Engineer: The target is a Nitrosopumilus output domain-containing protein from a Thermoprotei archaeon.

Target sequence: MGLPTRARLVKEAVDEALSLFGPSVREVVYYHCEVKFGVKREEVVFRLGELMSCLEEIFSEASKVVERQILDRLSVKLKVDLKGRGLRELAEGLEELLASL

Starting nanobody, numbered sequentially along the chain: QVQLVETGGGSVQAGDSLTLSCAASERISSIVIEGWYRQVPGKEREPVAALIVRTGGTNYADSVEGRFTISRDNAKNTMYLRMSSLKPEDTAVYYCAALILRRNGQLTIYWGQGTQVTVSS

Co-folded model of the target and the binder:
């Protein structure tokens, strides 16, 4: 059950990071990403690069704060050091990275 | 440090309209997302509407969609909630909130003190 469980942990990390600022922020971010970028909430784990583009549109410079919150949570959940990595880097090798854990 | 001040609350009849305003105590150019929440005593504060300042994107609670409109006047740094077709179940204390990027790089939510809206049948 490695891959489905690890994909769930990525989804949880994103959901938790967006929830840090309250449910209203999480919901408007998810809605915007779906409407403007075509990224449904359940698809986020497979489209982290597009999620990052959406975050940049919403948050501009502050998108890096949100990205860091996601990566910190994911690092804890997967027990992997993700310092120095970004969401786009993870998106390029996500399936292989998750399988090698 | 930053204060948000709500105005425009009051008592009205079902079917009436009200517009709430939310102004910051200081000029803030780093507001990312603004929103309105409401709370009935004994219940959790619930989201009503939110607006992404940079893009204009909005989201509404199902219970108010089509009746309420969130908007912003960037020149005045003021947010509004236009409420129409008000119902008794809209009775609550309404709070504005703003997610702000601080100079130290932190994102922080600031809350207003609330304004009462009462809708009589």
């Amino acid at each position: 059950m490695g891959l489905p469980t690890r994909a769930r942990l990525v989804k949880e990390a994103v959901d938790e990071a967006l929830s840090l600022f309250g449910p209203s922020v999480r919901e408007v971010v998810y809605y915007h990403c779906e409407v403007k970028f075509g990224v449904k909430r359940e698809e986020v784990v497979f489209r982290l690069g597009e999620l990052m583009s959406c975050l940049e549109e919403i948050f501009s410079e502050a998108s890096k704060v949100v990205e860091r919150q996601i990566l910190d949570r994911l690092s804890v959940k997967l027990k992997v050091d993700l310092k120095g990595r970004g969401l786009r880097e993870l998106a390029e090798g996500l399936e292989e990275l998750l399988a090698s854990l | 440090q930053v204060q948000l001040v709500e105005t425009g609350g009051g008592s009205v009849q079902a079917g009436d309209s009200l517009t709430l305003s939310c102004a910051a105590s200081e000029r803030i150019s780093s507001i990312v997302i603004e929103g309105w929440y409401r709370q009935v005593p004994g219940k959790e504060r619930e989201p009503v509407a939110a607006l992404i300042v940079r893009t204009g994107g909005t989201n509404y609670a199902d219970s108010v969609e089509g009746r309420f409109t969130i908007s912003r006047d960037n020149a005045k740094n003021t947010m509004y909630l236009r409420m129409s077709s008000l119902k008794p179940e809209d009775t609550a204390v309404y709070y504005c909130a703003a997610l702000i990027l601080r100079r130290n790089g932190q994102l922080t939510i600031y809350w207003g003190q609330g304004t009462q809206v009462t809708v009589s049948s």

Analyst: The structures and effects discussed here come from computational prediction, not measurement, and real binding may differ.

Engineer: Suppose R54E were introduced into the binder. What would happen to its predicted binding?

Analyst: It would probably weaken sharply. The binder's Arg54, in CDR2, hydrogen-bonds to the backbone of the target's Glu57 and rests against Ser60. The variant has no reliably predicted pose, so its contacts are unknown. Glutamate plausibly loses that hydrogen bond while bringing negative charge close to the target's acidic Glu56 and Glu57.

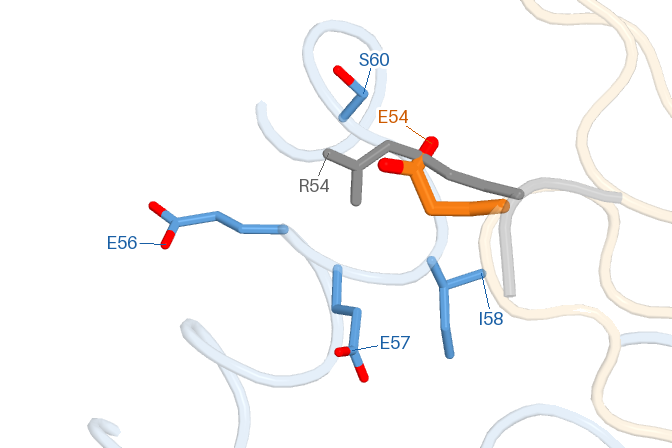
R54E laid onto the earlier design's pose near target Glu56, Glu57, Ile58 and Ser60, with the old side chain gray, the new one orange and target residues blue. In every panel, a dashed line is a polar contact in that particular model; only those that persist from model to model count as bonds in the text.

Engineer: Does L101Y hurt the binder's predicted binding?

Analyst: No, it is predicted to help greatly. Leu101 in CDR3 touches only the target's Ala62, whereas tyrosine keeps that contact and also reaches Glu61. The broad ring seems to cover more of this helix, and its hydroxyl suits polar surroundings. Although the binder's Ile109 eases away from the target's Phe21, this variant becomes the working design.

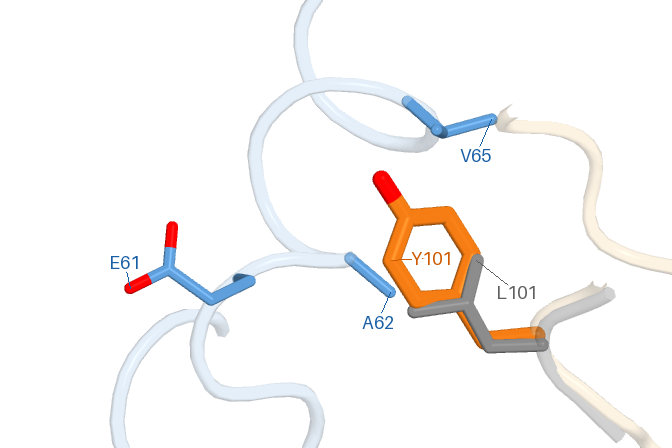
L101Y beside target Glu61, Ala62 and Val65.

Engineer: Is the binder predicted to bind the target better with R54Y?

Analyst: No, the prediction is far worse. Tyrosine lies against the target's Phe59 and Ser60, but the hydrogen bond to the Glu57 backbone is gone. Since both an acidic and an aromatic replacement fare badly, I infer that arginine's long, positively charged hydrogen-bond donor is what suits this spot. Arg54 stays.

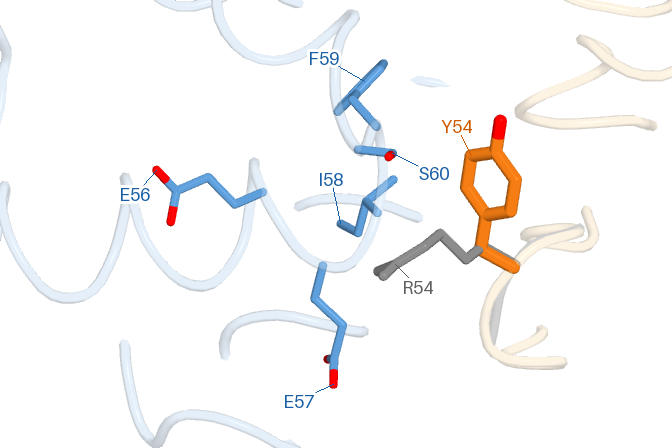
R54Y with target Glu56, Glu57, Ile58, Phe59 and Ser60.

Engineer: Is the A50Q variant expected to bind less well than the working design?

Analyst: No, comparable binding is predicted, though in a different pose. Ala50 in CDR2 sits against the target's Ser24 and Val28. Glutamine instead contacts Gly22 and Ser24 and hydrogen-bonds to the backbone of Phe21 and Ser24. Those bonds belong to another arrangement of the complex, so they cannot be counted as additions to the existing interface. The working design keeps alanine.

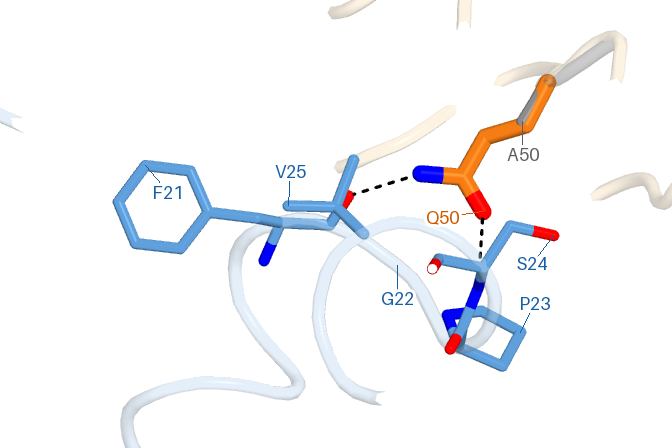
A50Q near target Phe21, Gly22, Pro23, Ser24 and Val25, with the old binder laid onto the new pose.

Engineer: How does G57P change predicted affinity for the target?

Analyst: It probably lowers it a great deal. The binder's Gly57, in CDR2, only grazes the target's Val28, while proline meets His32. Elsewhere, binder Leu99 gains target Phe59 and binder Tyr101 gains target Val65. However, binder Ile33 loses Phe59, and the framework's Tyr37 and Pro47 lose target Pro23. Proline may force the loop out of a shape that glycine allows, so it is not kept.

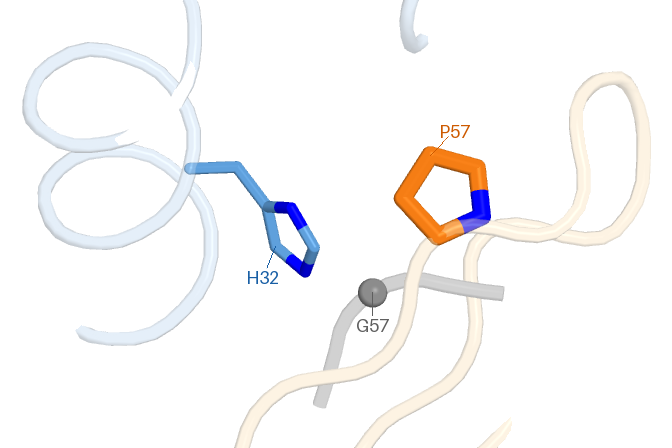
G57P next to target His32.

Engineer: Suppose G57A were introduced instead. What would happen?

Analyst: Predicted binding would weaken, though less than with proline. Alanine also reaches the target's His32, and again the binder's Ile33 loses the target's Phe59. Even a methyl group here seems to disturb how the binder seats, through crowding or backbone strain. Gly57 is retained.

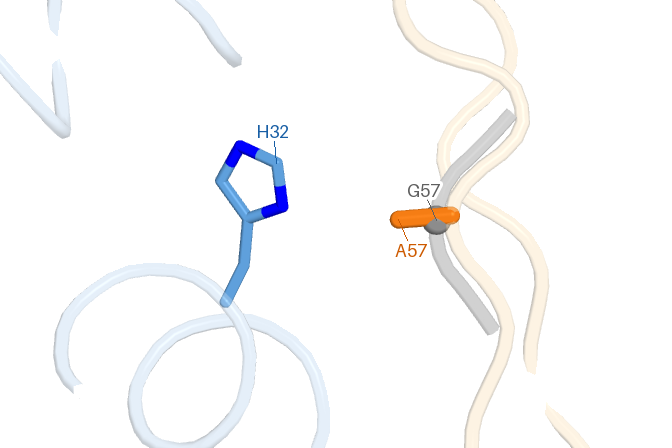
G57A next to target His32.

Engineer: Does I33M hurt predicted binding?

Analyst: Yes, it is predicted to hurt badly. Ile33 in CDR1 nestles among the target's hydrophobic Val25, Val28, Ile58 and Phe59, and methionine keeps all but Ile58. The binder's Tyr37 also loses its hydrogen bond to the target's Ser24 backbone, binder Pro47 loses Pro23, and binder Asn59 loses Val28. New contacts from binder Tyr101 to target Val65 and binder Trp111 to target Pro23 do not compensate. A flexible, unbranched chain apparently fits this patch less well, and isoleucine stays.

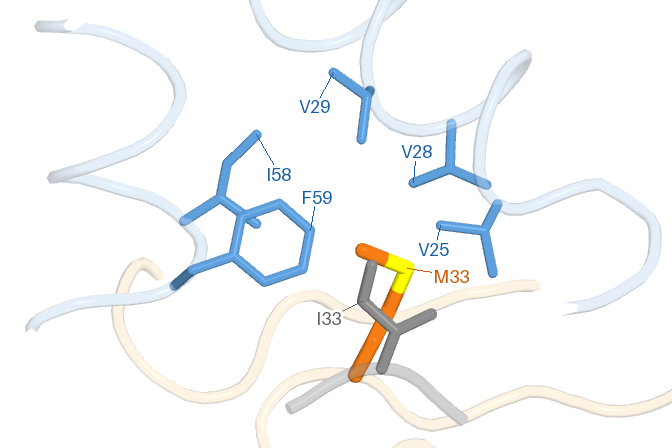
I33M among target Val25, Val28, Val29, Ile58 and Phe59.

Engineer: Is the binder expected to bind better with N59Y?

Analyst: No, it is predicted to bind about the same. The binder's Asn59, in CDR2, touches the target's Val28, and tyrosine adds Glu27. There is evidently room for a ring, but the extra contact brings no clear benefit, so asparagine remains.

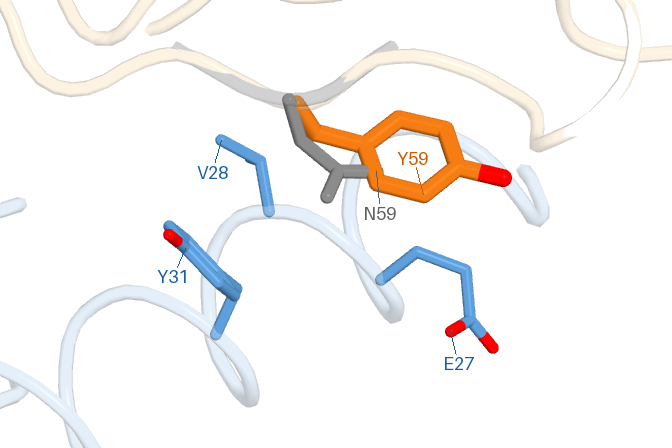
N59Y alongside target Glu27, Val28 and Tyr31.

Engineer: Is the I52L variant predicted to bind less well than the working design?

Analyst: Yes, much weaker binding is predicted. Ile52 in CDR2 fits against the target's Val28, His32 and Ile58, and leucine touches the same residues, so the contacts do not explain the drop. Moving the side chain's branch point may spoil a close fit or alter the local backbone preference. Ile52 stays.

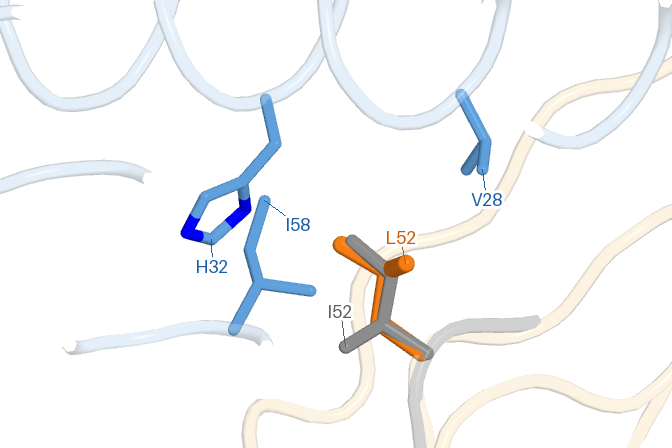
I52L against target Val28, His32 and Ile58.

Engineer: How does T55V change predicted affinity?

Analyst: It probably raises it. Thr55 in CDR2 lies against the target's His32 and Glu57, and so does valine, so no new partner accounts for the gain. Valine has nearly the same shape, with a methyl in place of the hydroxyl. Threonine shows no hydrogen bond to the target, so the substitution may spare the cost of burying an unpaired polar group. The working design now carries L101Y/T55V.

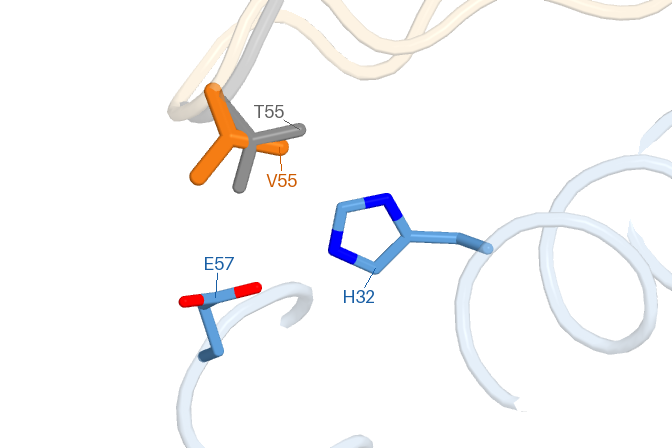
T55V beside target His32 and Glu57.

Engineer: Suppose I33V were introduced into that design. What would happen?

Analyst: Binding would be expected to weaken. Valine keeps the target's Val25 but loses Val28, Ile58 and Phe59. It preserves isoleucine's branching yet seems too short to span the patch. Taken with methionine, this suggests that both reach and shape matter, and Ile33 is kept.

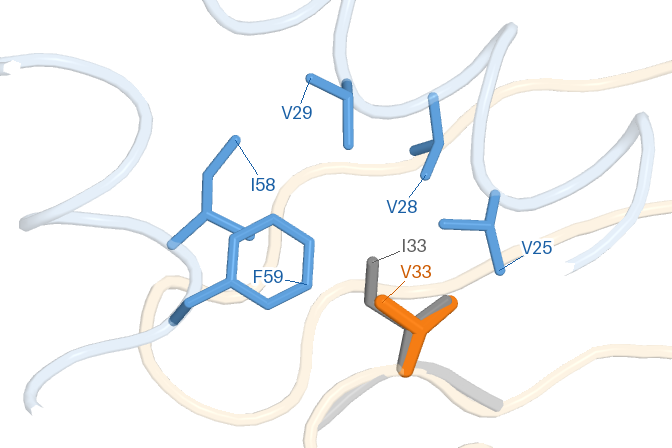
I33V among target Val25, Val28, Val29, Ile58 and Phe59.

Engineer: Does I52W hurt predicted binding?

Analyst: Yes, severely, according to the prediction. No trustworthy pose emerges, so I cannot say what tryptophan touches. Its large ring is probably hard to fit where isoleucine meets the target's Val28, His32 and Ile58. With leucine also faring badly, the site appears selective for shape as well as hydrophobicity. Isoleucine remains.

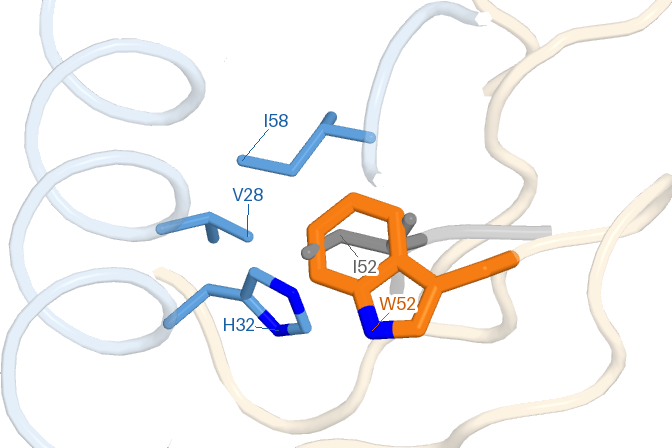
I52W with target Val28, His32 and Ile58.

Engineer: Is the binder predicted to bind better with N59I?

Analyst: No, far worse binding is expected. In the current working design, Asn59 contacts the target's Val28 and Tyr31, and isoleucine holds only Tyr31. The binder's Tyr37 also loses its hydrogen bond to the target's Ser24, and binder Pro47 separates from Pro23 and Ser24. Because the larger tyrosine is tolerated, size alone is an unlikely cause. Branching next to the backbone, or the lack of a polar group, could be responsible. Asn59 stays.

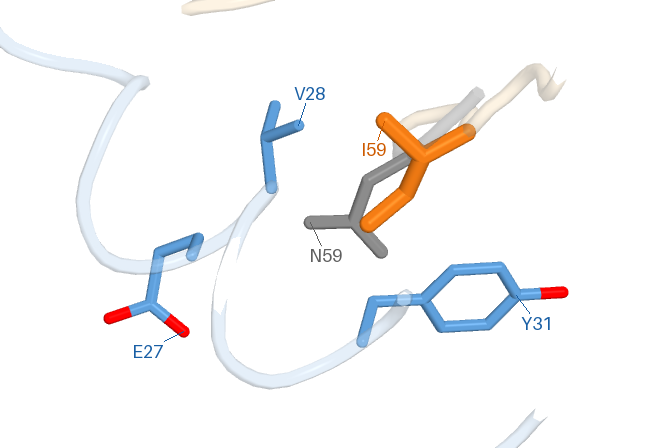
N59I alongside target Glu27, Val28 and Tyr31.

Engineer: Is the A50Y variant expected to bind less well than the working design?

Analyst: Yes, considerably weaker binding is predicted. Tyrosine keeps alanine's contacts with the target's Ser24 and Val28 and adds a hydrogen bond to Ser24. Yet binder Tyr37 loses its own bond to that residue's backbone, and binder Pro47 loses Pro23 and Ser24. The ring may wedge the framework away from the target. Glutamine fares comparably to alanine only in a different pose, so this pose seems to need a small residue, and Ala50 is retained.

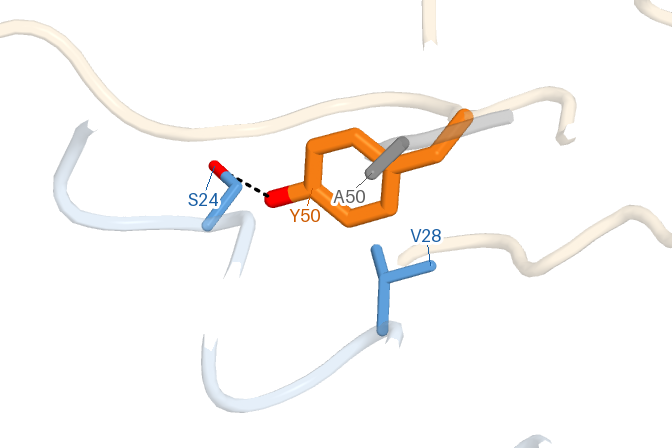
A50Y against target Ser24 and Val28.

Engineer: How does L107Y change predicted affinity?

Analyst: It probably lowers it steeply. Leu107 in CDR3 tucks among the target's Phe21, Phe59, Ala62 and Val65, and with tyrosine the complex cannot be placed with confidence. A longer, rigid side chain with a polar tip likely suits this hydrophobic hollow poorly, in contrast to the more polar setting of the binder's Tyr101. Leucine stays.

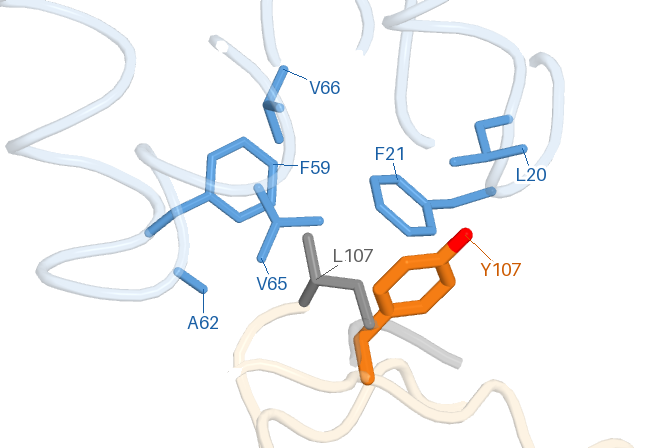
L107Y with target Leu20, Phe21, Phe59, Ala62, Val65 and Val66.

Engineer: Suppose V32I were introduced. What would happen?

Analyst: Probably little change at all. Val32 in CDR1 touches the target's Ile58 and Phe59, as does isoleucine. The added carbon seems to fit without finding a new partner, and the working design keeps valine.

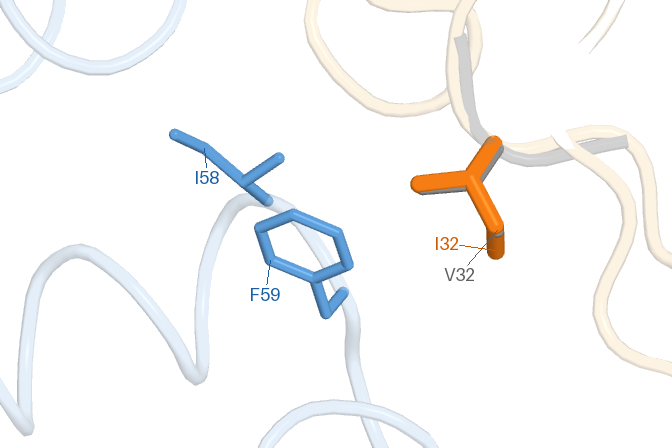
V32I beside target Ile58 and Phe59.

Engineer: Does I109M hurt predicted binding?

Analyst: No, predicted binding is essentially unchanged. Ile109 in CDR3 only brushes the target's Phe21, and methionine makes similarly faint contact with Phe21 and Val25. The position looks peripheral, which would explain the tolerance. The substitution is not carried forward.

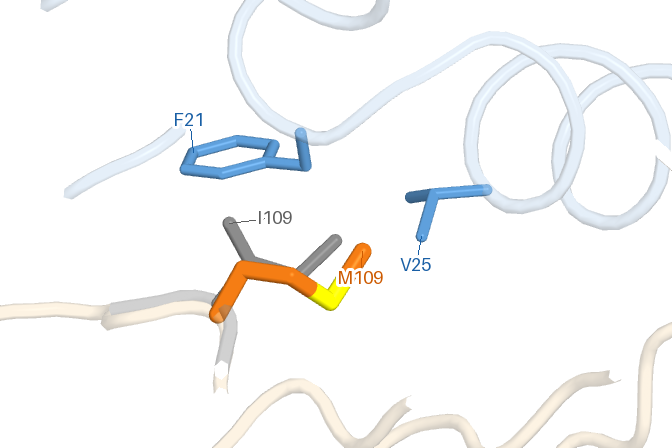
I109M near target Phe21 and Val25.

Engineer: Which design comes out best overall?

Analyst: The L101Y/T55V variant, which has a confidently modelled interface and is predicted to bind far better than the starting nanobody.

Final sequence: QVQLVETGGGSVQAGDSLTLSCAASERISSIVIEGWYRQVPGKEREPVAALIVRVGGTNYADSVEGRFTISRDNAKNTMYLRMSSLKPEDTAVYYCAALIYRRNGQLTIYWGQGTQVTVSS

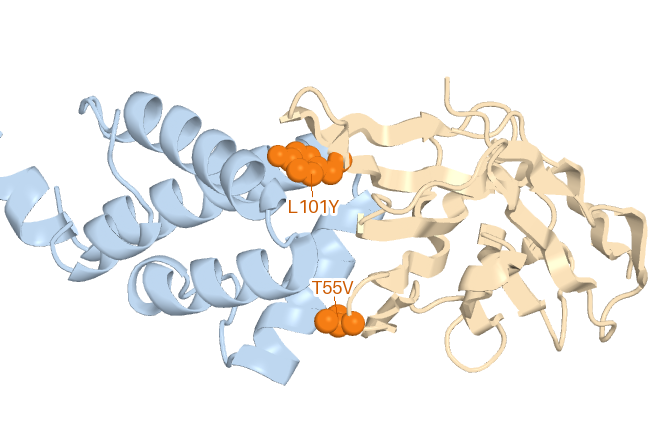
The whole final complex, with the target pale blue, the binder pale orange and the side chains that differ from the start as orange spheres.

Engineer: What does this target want from a binder?

Analyst: The predictions favor closely fitted aliphatic side chains on its hydrophobic helical surface. The binder's Ile33 covers target Val25, Val28, Ile58 and Phe59, binder Ile52 meets Val28, His32 and Ile58, and binder Leu107 sits among Phe21, Phe59, Ala62 and Val65. The binder's Val32 and Leu99 add nonpolar contact nearby.

Around that core, they favor arginine at binder position 54 to hydrogen-bond to the target's Glu57 backbone, valine at 55 against His32 and Glu57, and tyrosine at 101 across Glu61 and Ala62. Glycine at 57 and alanine at 50 appear to let the binder seat closely, with its framework Tyr37 and Pro47 against the target's Pro23 and Ser24. There is some latitude in the binder for isoleucine at 32, tyrosine at 59 and methionine at 109.

The predictions argue against reshaping the binder's isoleucines at 33 and 52, placing large rings at 50, 52 or 107, replacing Arg54 or Gly57, and putting isoleucine at 59. A new contact or hydrogen bond appears to be worth little when it costs the packing already in place.